The target was a DUF2505 domain-containing protein from Actinomycetes.

Target sequence: MRIHETIEHSATPQQIFEMICSPDYQELRCVRSGALEHEVAIEVEDDARTIVTRRRLPTDGFPDFAKKFVGEAVDVVETQVWALTPDEDGGHSASLHLEIPRTPVSLTGSVVLAPGGAGTEHTVEGELKANVPFLGSKIEQAVAPVLGSGLRLEGRLSREWFEQDRT

Starting nanobody, numbered sequentially along the chain: QVQLVESGGGLVQAGGSLRLSCAASGFSVSGTNAHWYRQAPGKEREWVAAILGRGNRTHYADSVKGRFTISRDNAKNTVYLQMNSLKPEDTAVYYCNVGVYRGGKLTASYWGQGTQVTVSA

The two are predicted to dock like this:
Amino acid sequence: MRIHETIEHSATPQQIFEMICSPDYQELRCVRSGALEHEVAIEVEDDARTIVTRRRLPTDGFPDFAKKFVGEAVDVVETQVWALTPDEDGGHSASLHLEIPRTPVSLTGSVVLAPGGAGTEHTVEGELKANVPFLGSKIEQAVAPVLGSGLRLEGRLSREWFEQDRT
Amino acid sequence: QVQLVESGGGLVQAGGSLRLSCAASGFSVSGTNAHWYRQAPGKEREWVAAILGRGNRTHYADSVKGRFTISRDNAKNTVYLQMNSLKPEDTAVYYCNVGVYRGGKLTASYWGQGTQVTVSA
Repeated sequence: MRIHETIEHSATPQQIFEMICSPDYQELRCVRSGALEHEVAIEVEDDARTIVTRRRLPTDGFPDFAKKFVGEAVDVVETQVWALTPDEDGGHSASLHLEIPRTPVSLTGSVVLAPGGAGTEHTVEGELKANVPFLGSKIEQAVAPVLGSGLRLEGRLSREWFEQDRT
Repeated sequence: QVQLVESGGGLVQAGGSLRLSCAASGFSVSGTNAHWYRQAPGKEREWVAAILGRGNRTHYADSVKGRFTISRDNAKNTVYLQMNSLKPEDTAVYYCNVGVYRGGKLTASYWGQGTQVTVSA
């Protein structure tokens, strides 16, 4: 299933990039998304920054058939690899991989922060795959809105983040 | 030996106030990421508030925003939760959690044993 989700931030692409690369922000995103447990690791390389998060999420919003296979909680592992060099337009780009360990569910795609609107246009796109016979498309259709909600959360968090910087 | 000890819970009438304390030993809370969570009987643990990093960024769950205030006293090595305008729905065991980062990685996450808060109608 193809995924394409876009939100706007009032902060600049550079400001949003620096926020995303902060361990404090990544931890905030984990807890505000409802994680019962979280892990955060950010590694700096010559021309890249790799952000890995693990969130243990409750399955309350999952369809009953999915709850039977994963139980009351599921791990979500997300890897973003950000280029340190800005794009030609002054934006920032990353590769995105998201998986549920021990299941055939994954998202492979990209994250782009582009100048636009009042500040930044933040786009997530990629291929959501659930390689489960007969149920794969139903799983993809159930997961896709959750990905959109996660991106909208980042929009709210960026507003809160930069409001505190002004005071 | 690392330890977090919550205190300040108890029974209080609706509309009342309590201040919870989370005293740390064996490490410094300065510059760490500290949280309060709560768990009511038969419910999942839920996140309540955070105070993050050296900048003391504060964040709150929607259900407590405007009523609760998280803070930290580095000299006393203690994290606080001031709870005002308490409601029966705030009845839970409250847990302190502190995360420690090294080189951009969360290397340790410590939990207290919890303190009971009971809000009567």

All structures and effects described here came from computation, and none was measured in an experiment.

The first variant combined R57F, Y101N and G103L, and was predicted to bind far more weakly than the starting nanobody, which remained the incumbent. In the binder's CDR2, Arg57 had lain against target Trp161, hydrogen-bonded to its backbone and formed a salt bridge with Asp165. In CDR3, Tyr101 had rested on target Pro23, Glu27 and Val40 and hydrogen-bonded to Glu27, whereas Gly103 only grazed Ile42. The variant could not be placed reliably on the target. Losing two large, well-connected side chains was a plausible cause, but the three mutations could not be judged separately.

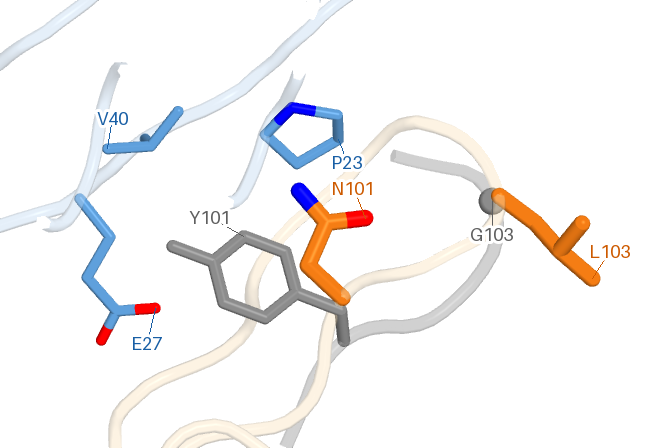
Y101N and G103L near target Pro23, Glu27 and Val40, with old side chains in gray, new ones in orange and target residues in blue. Dashes in these pictures mark polar contacts in a single prediction; the discussion ignores those that don't recur across predictions.

R57K alone had a negative predicted effect and was not kept. Lysine preserved the salt bridge to target Asp165 and the packing on Trp161, but not the hydrogen bond to the Trp161 backbone. Elsewhere, binder His59 lost its hydrogen bond to target Glu160, and binder Leu106 came away from target His38. Positive charge was apparently only part of what arginine supplied: its broad guanidinium group can engage several acceptors at once more readily than the compact amino group of lysine.

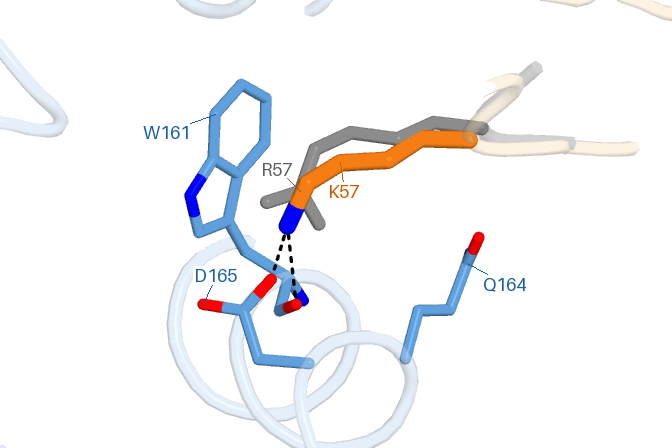
R57K beside target Trp161, Gln164 and Asp165.

With K105I, in CDR3, the nanobody was predicted to bind more tightly, and this variant became the incumbent. Lys105 had packed on target Ala41, and isoleucine covered both Ala41 and Glu43 of the same strand. Although the target was acidic here, the lysine had formed no salt bridge, so little was given up with its charge. Isoleucine also favors an extended backbone, which may have suited a residue whose neighbors, Gly104 and Leu106, made backbone hydrogen bonds to target Ile42 and Val40.

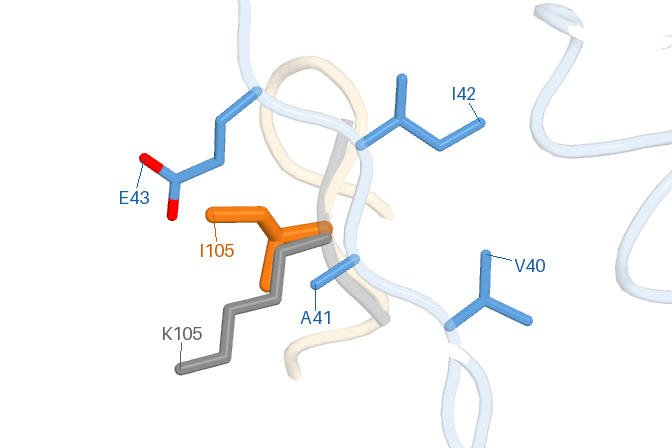
K105I alongside target Val40, Ala41, Ile42 and Glu43.

The predicted effect of G99Y, also in CDR3, was strongly negative. Gly99 had made no consistent contact, while the tyrosine lay against target Glu27 and His38 and hydrogen-bonded to the His38 backbone. However, binder His35 stopped packing on Glu27, and binder Ile105 lost its hold on Ala41 and Glu43. The ring seemed to have wedged into a space too small for it, making new contacts at the expense of established ones. Glycine was retained.

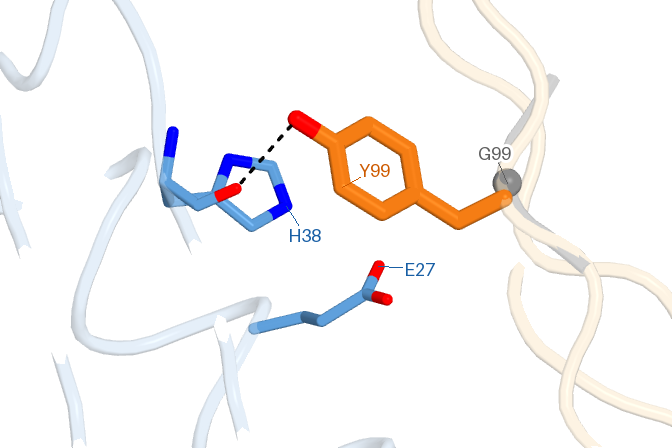
G99Y with target Glu27 and His38.

A variant carrying H35L, G53H and Y101F was predicted to bind much more weakly than the incumbent and was discarded. His35, in the binder's CDR1, had packed on target Glu27 and Val31, and both it and Tyr101 had hydrogen-bonded to Glu27. Gly53, in CDR2, had scarcely reached target Asp24. No dependable model of the new complex emerged. Leucine and phenylalanine cannot donate side-chain hydrogen bonds, so the Glu27 carboxylate may have been left short of partners, although no single mutation could be blamed.

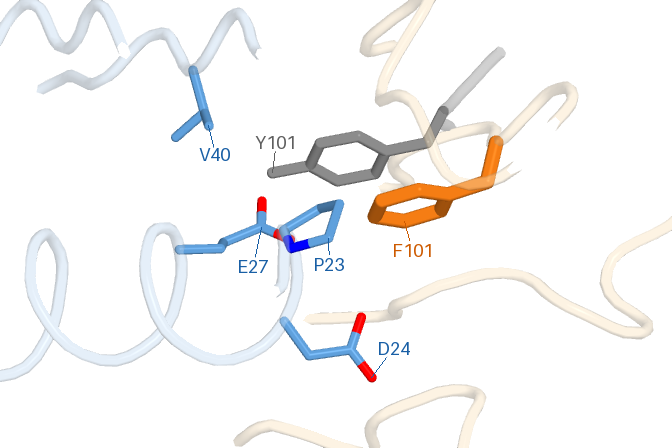
Y101F among target Pro23, Asp24, Glu27 and Val40.

Together, L52H, N56L and G104D had a large negative predicted effect, and the incumbent stood. The nanobody settled into a different position on the target. Binder Leu52 had packed on target Asp24, but His52 lay on Val31 and His38 instead. Leu56 lacked even the faint contact that Asn56 had made with target Gln164, and Asp104 did not keep the backbone pairing of Gly104 with Ile42. Because the whole binder had moved, these contacts said little about how each residue would fare in the original arrangement.

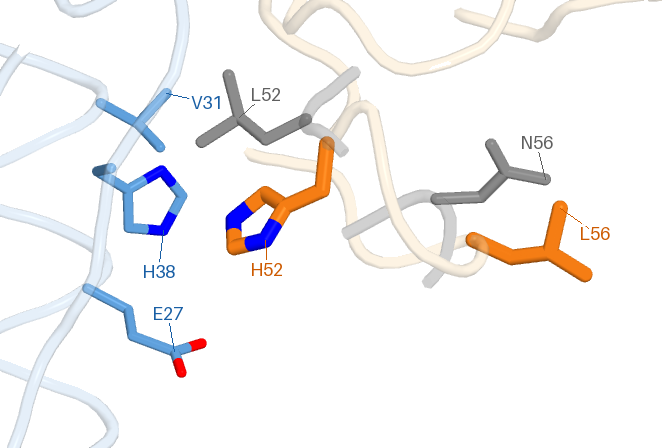
L52H and N56L with target Glu27, Val31 and His38, the old binder superimposed on the new pose.

The combination of L52M, R57K and Y101N was also predicted to bind far more weakly and was dropped. Met52 packed on target Asp24 as leucine had. Lys57 kept the salt bridge to Asp165 but left Trp161 for Gln164, and Asn101 made no lasting contact, presumably being too short to stand in for tyrosine. The binder's framework Arg45 also lost its hydrogen bond to the backbone of target Leu36, binder His59 its bond to Glu160, and binder Ile105 its packing on Glu43. R57K had been unfavorable alone, and the vacancy at position 101 probably added to the damage.

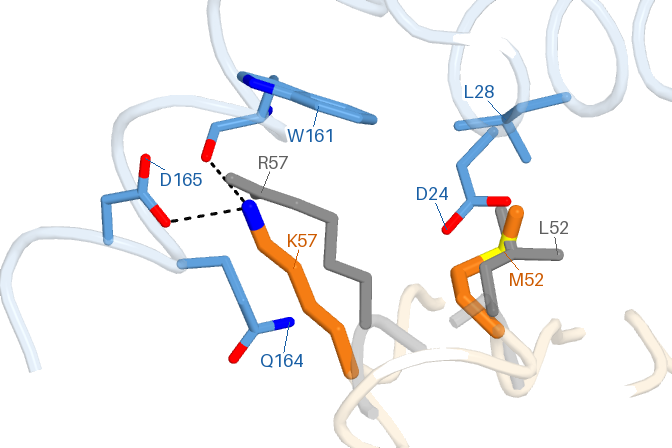
R57K and L52M with target Asp24, Leu28, Trp161, Gln164 and Asp165.

For G55R, in CDR2, the predicted effect was strongly negative, so Gly55 stayed. The glycine had had no regular partner on the target, and the arginine formed a salt bridge with Asp165. Meanwhile, binder Glu44 in the framework came close to the like charge of target Glu72. These contacts did not readily explain so large a loss. Asp165 was already paired with binder Arg57, so another cation may have added little, and the loop may have depended on backbone angles that glycine adopts most easily.

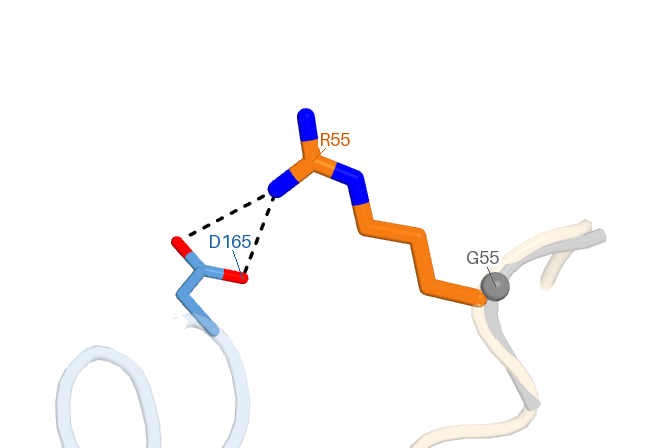
G55R and target Asp165.

Introducing L52I, T58V and Y101K gave a variant predicted to bind much more weakly, and it was set aside. In the incumbent, Leu52 had packed on target Asp24, the backbone of Thr58 had hydrogen-bonded to Gln164, and Tyr101 had spanned Pro23, Glu27 and Val40. The variant's placement was too uncertain for new contacts to be assigned. Lysine could in principle pair with Glu27, but it offers no flat ring for the proline and valine. That made Y101K a likely contributor, though it was not tested alone.

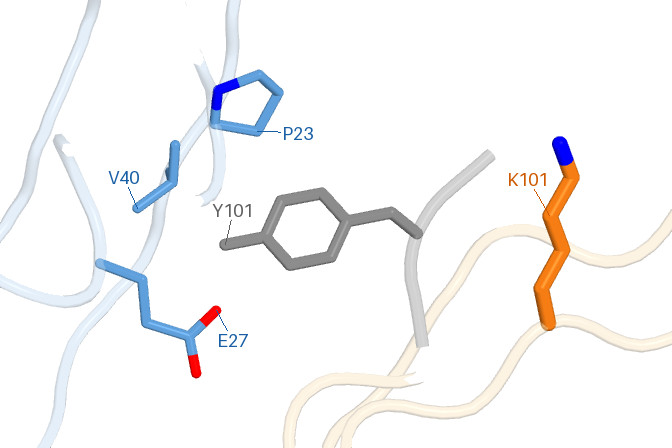
Y101K with target Pro23, Glu27 and Val40, the variant superimposed on the earlier design's pose.

The predicted effect of G53H, H59Y and G104D together was positive, and all three passed into the new incumbent. His53 hydrogen-bonded to target Asp24, which glycine had only brushed, and the backbone of binder Arg54 bonded to Asp24 as well. Tyr59 gave up the hydrogen bond of His59 to Glu160 but packed more broadly, on target Leu28, Glu160 and Gln164. Asp104 kept the backbone pairing with Ile42 and added packing on Pro23 and Ile42.

Each side chain was larger than the one it replaced and appeared to extend the interface, although the credit could not be divided among them. G53H and G104D had each been part of an unfavorable variant earlier, which suggested that their companions had been responsible or that their effects depended on context.

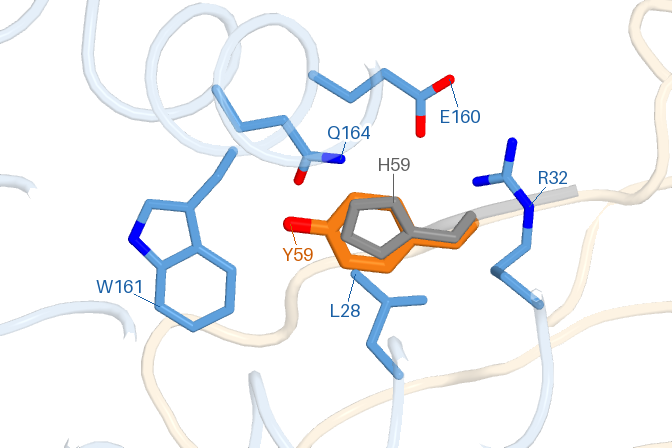
H59Y among target Leu28, Arg32, Glu160, Trp161 and Gln164.

R57L was predicted to make binding far weaker than that of the new incumbent, and arginine was kept. Arg57 had been packing on target Trp161 and Gln164 while bonding to the Trp161 backbone and pairing with Asp165. With leucine, no credible bound arrangement was found. Lysine, which retained the charge, had cost less in an earlier background. The comparison suggested that nonpolar bulk was not enough at this helix end, and that both charge and hydrogen bonding mattered.

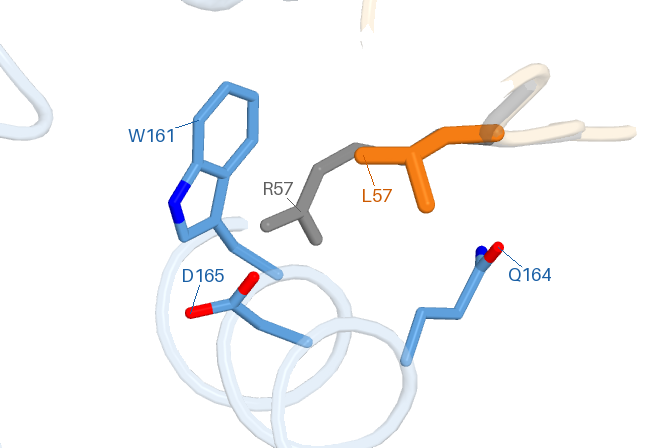
R57L beside target Trp161, Gln164 and Asp165.

On its own, Y101N had a large negative predicted effect and was rejected. Tyrosine had linked the target helix bearing Pro23 and Glu27 to the strand bearing Val40. With asparagine the binder shifted to another position, in which residue 101 only skimmed target Glu37. This variant isolated a mutation previously seen only in combinations. It implied that a small polar side chain could not replace the reach and surface of tyrosine, and that Tyr101 helped to fix the orientation of the whole nanobody.

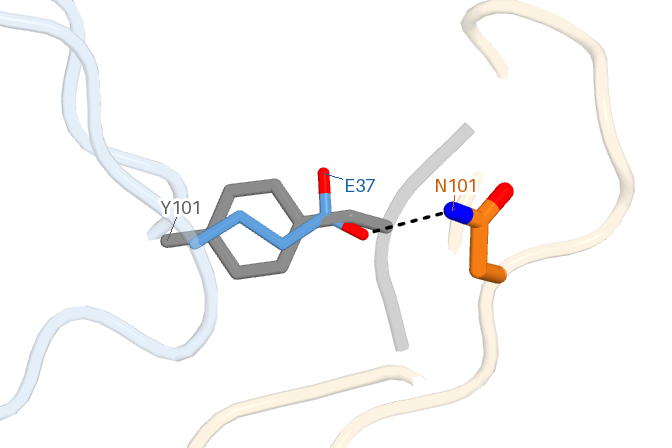
Y101N and target Glu37, the old binder superimposed on the new pose.

A variant with N33D, Y101N and D104L was predicted to bind far more weakly, leaving the incumbent in place. Asn33, in the binder's CDR1, had hydrogen-bonded to target Asp24 and Glu27 and packed on Glu27, while Asp104 had lain on Pro23 and Ile42. The new complex could not be modelled with confidence. Aspartate at position 33 would put a negative charge beside two carboxylates, but Y101N was sufficient to account for the outcome, so little could be concluded about the other two mutations.

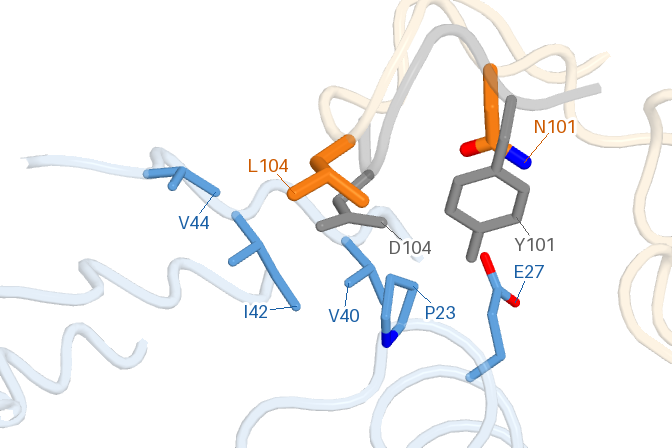
D104L and Y101N with target Pro23, Glu27, Val40, Ile42 and Val44.

The single mutation N33K had a strongly negative predicted effect and was not adopted. A lysine might seem a natural partner for target Asp24 and Glu27, yet the variant yielded no trustworthy bound structure. The short amide of Asn33 had hydrogen-bonded to both acids, and the longer lysine probably could not fit the same space. Geometry appeared to count for more here than complementary charge.

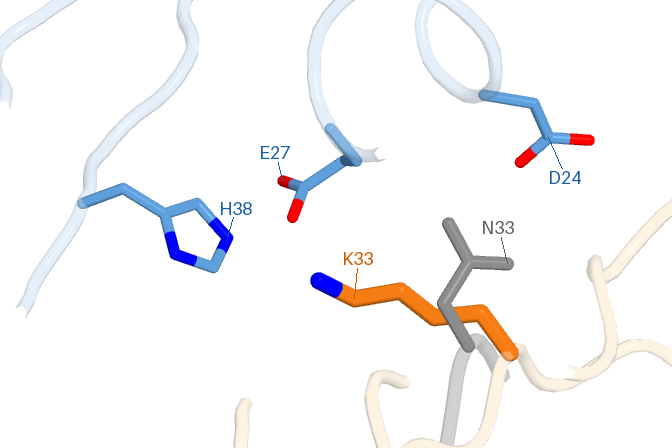
N33K near target Asp24, Glu27 and His38.

With H35Y, T58K and D104Q, predicted binding was much weaker, and the incumbent was unchanged. Binder His35 had engaged target Glu27 and Val31, Thr58 had bonded through its backbone to Gln164, and Asp104 had contacted Pro23 and Ile42. The variant's position on the target remained unresolved. Tyrosine may have been too long to reproduce the histidine's hydrogen bond to Glu27, a bond that leucine could not have made either, but neither replacement of His35 was tested alone.

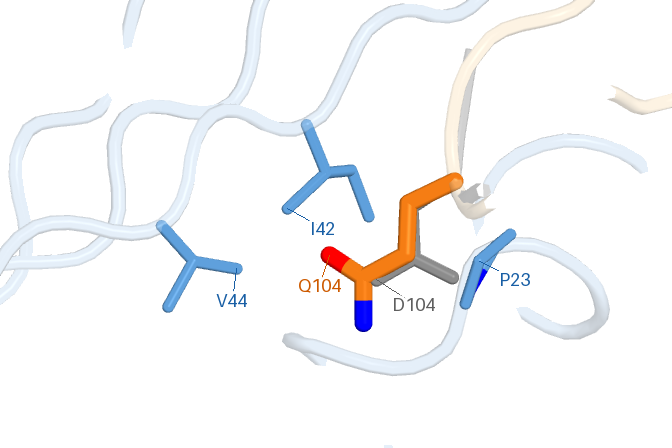
D104Q with target Pro23, Ile42 and Val44.

The T58I variant was predicted to bind more tightly and replaced the incumbent. Ile58, in CDR2, made the same backbone hydrogen bond to target Gln164 as threonine had, and the only change noted elsewhere was that binder Leu106 stopped packing on target Val40. The contacts therefore did not explain the gain. Isoleucine keeps the β-branching of threonine and may have supported the local conformation of the binder.

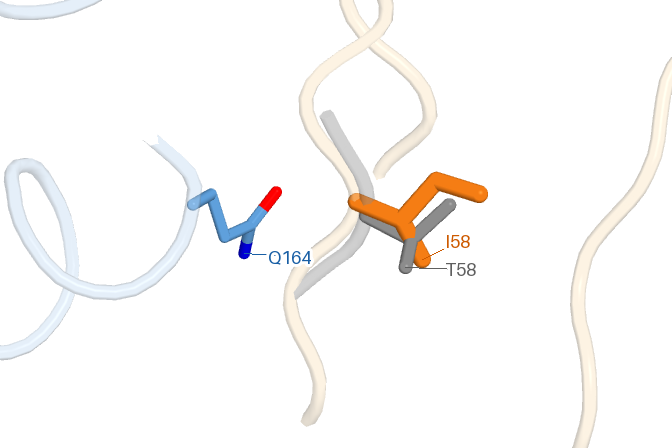
T58I and target Gln164.

That variant was the best design overall. It carried G53H, T58I, H59Y, G104D and K105I, had a confidently modelled interface, and was predicted to bind far more tightly than the starting nanobody.

Final sequence: QVQLVESGGGLVQAGGSLRLSCAASGFSVSGTNAHWYRQAPGKEREWVAAILHRGNRIYYADSVKGRFTISRDNAKNTVYLQMNSLKPEDTAVYYCNVGVYRGDILTASYWGQGTQVTVSA

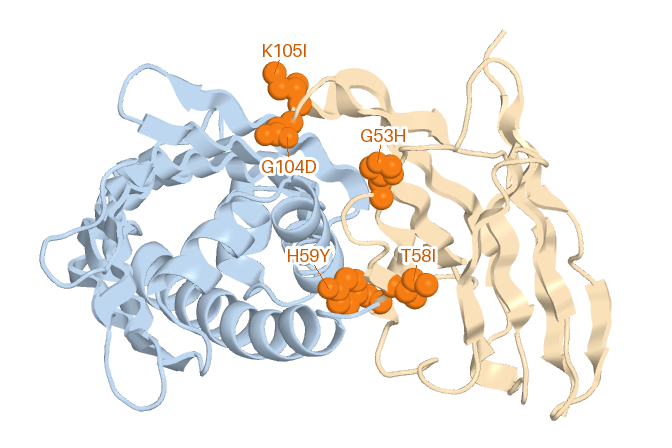
The final complex, with the target in pale blue, the binder in pale orange and the side chains that differ from the start as orange spheres.

Against this target, the predictions favored hydrogen-bond donors of the right size around the acidic helix face at Asp24 and Glu27. The binder supplied these through Asn33, His35 and Tyr101, with the tyrosine ring also covering target Pro23 and Val40. Binder Leu52 packed on Asp24, while the framework residues Trp47 and Arg45 met target Val31 and Arg32 and the Leu36 backbone, respectively. Along the target strand from His38 to Glu43, the models favored backbone pairing through binder positions 104 and 106, with a branched hydrophobic residue at 105. Around target Glu160 to Asp165, they favored arginine at binder position 57 and isoleucine at 58. Tyr59, His53 and Asp104 were supported only as a group.

The changes to avoid, by these predictions, were replacing Arg57 even with lysine, shrinking Tyr101, and putting large side chains at Gly55 or Gly99. Adding positive charge at binder position 33 or 55 was also disfavored, despite the acidic target residues nearby. New contacts tended to help when the existing anchors stayed in place.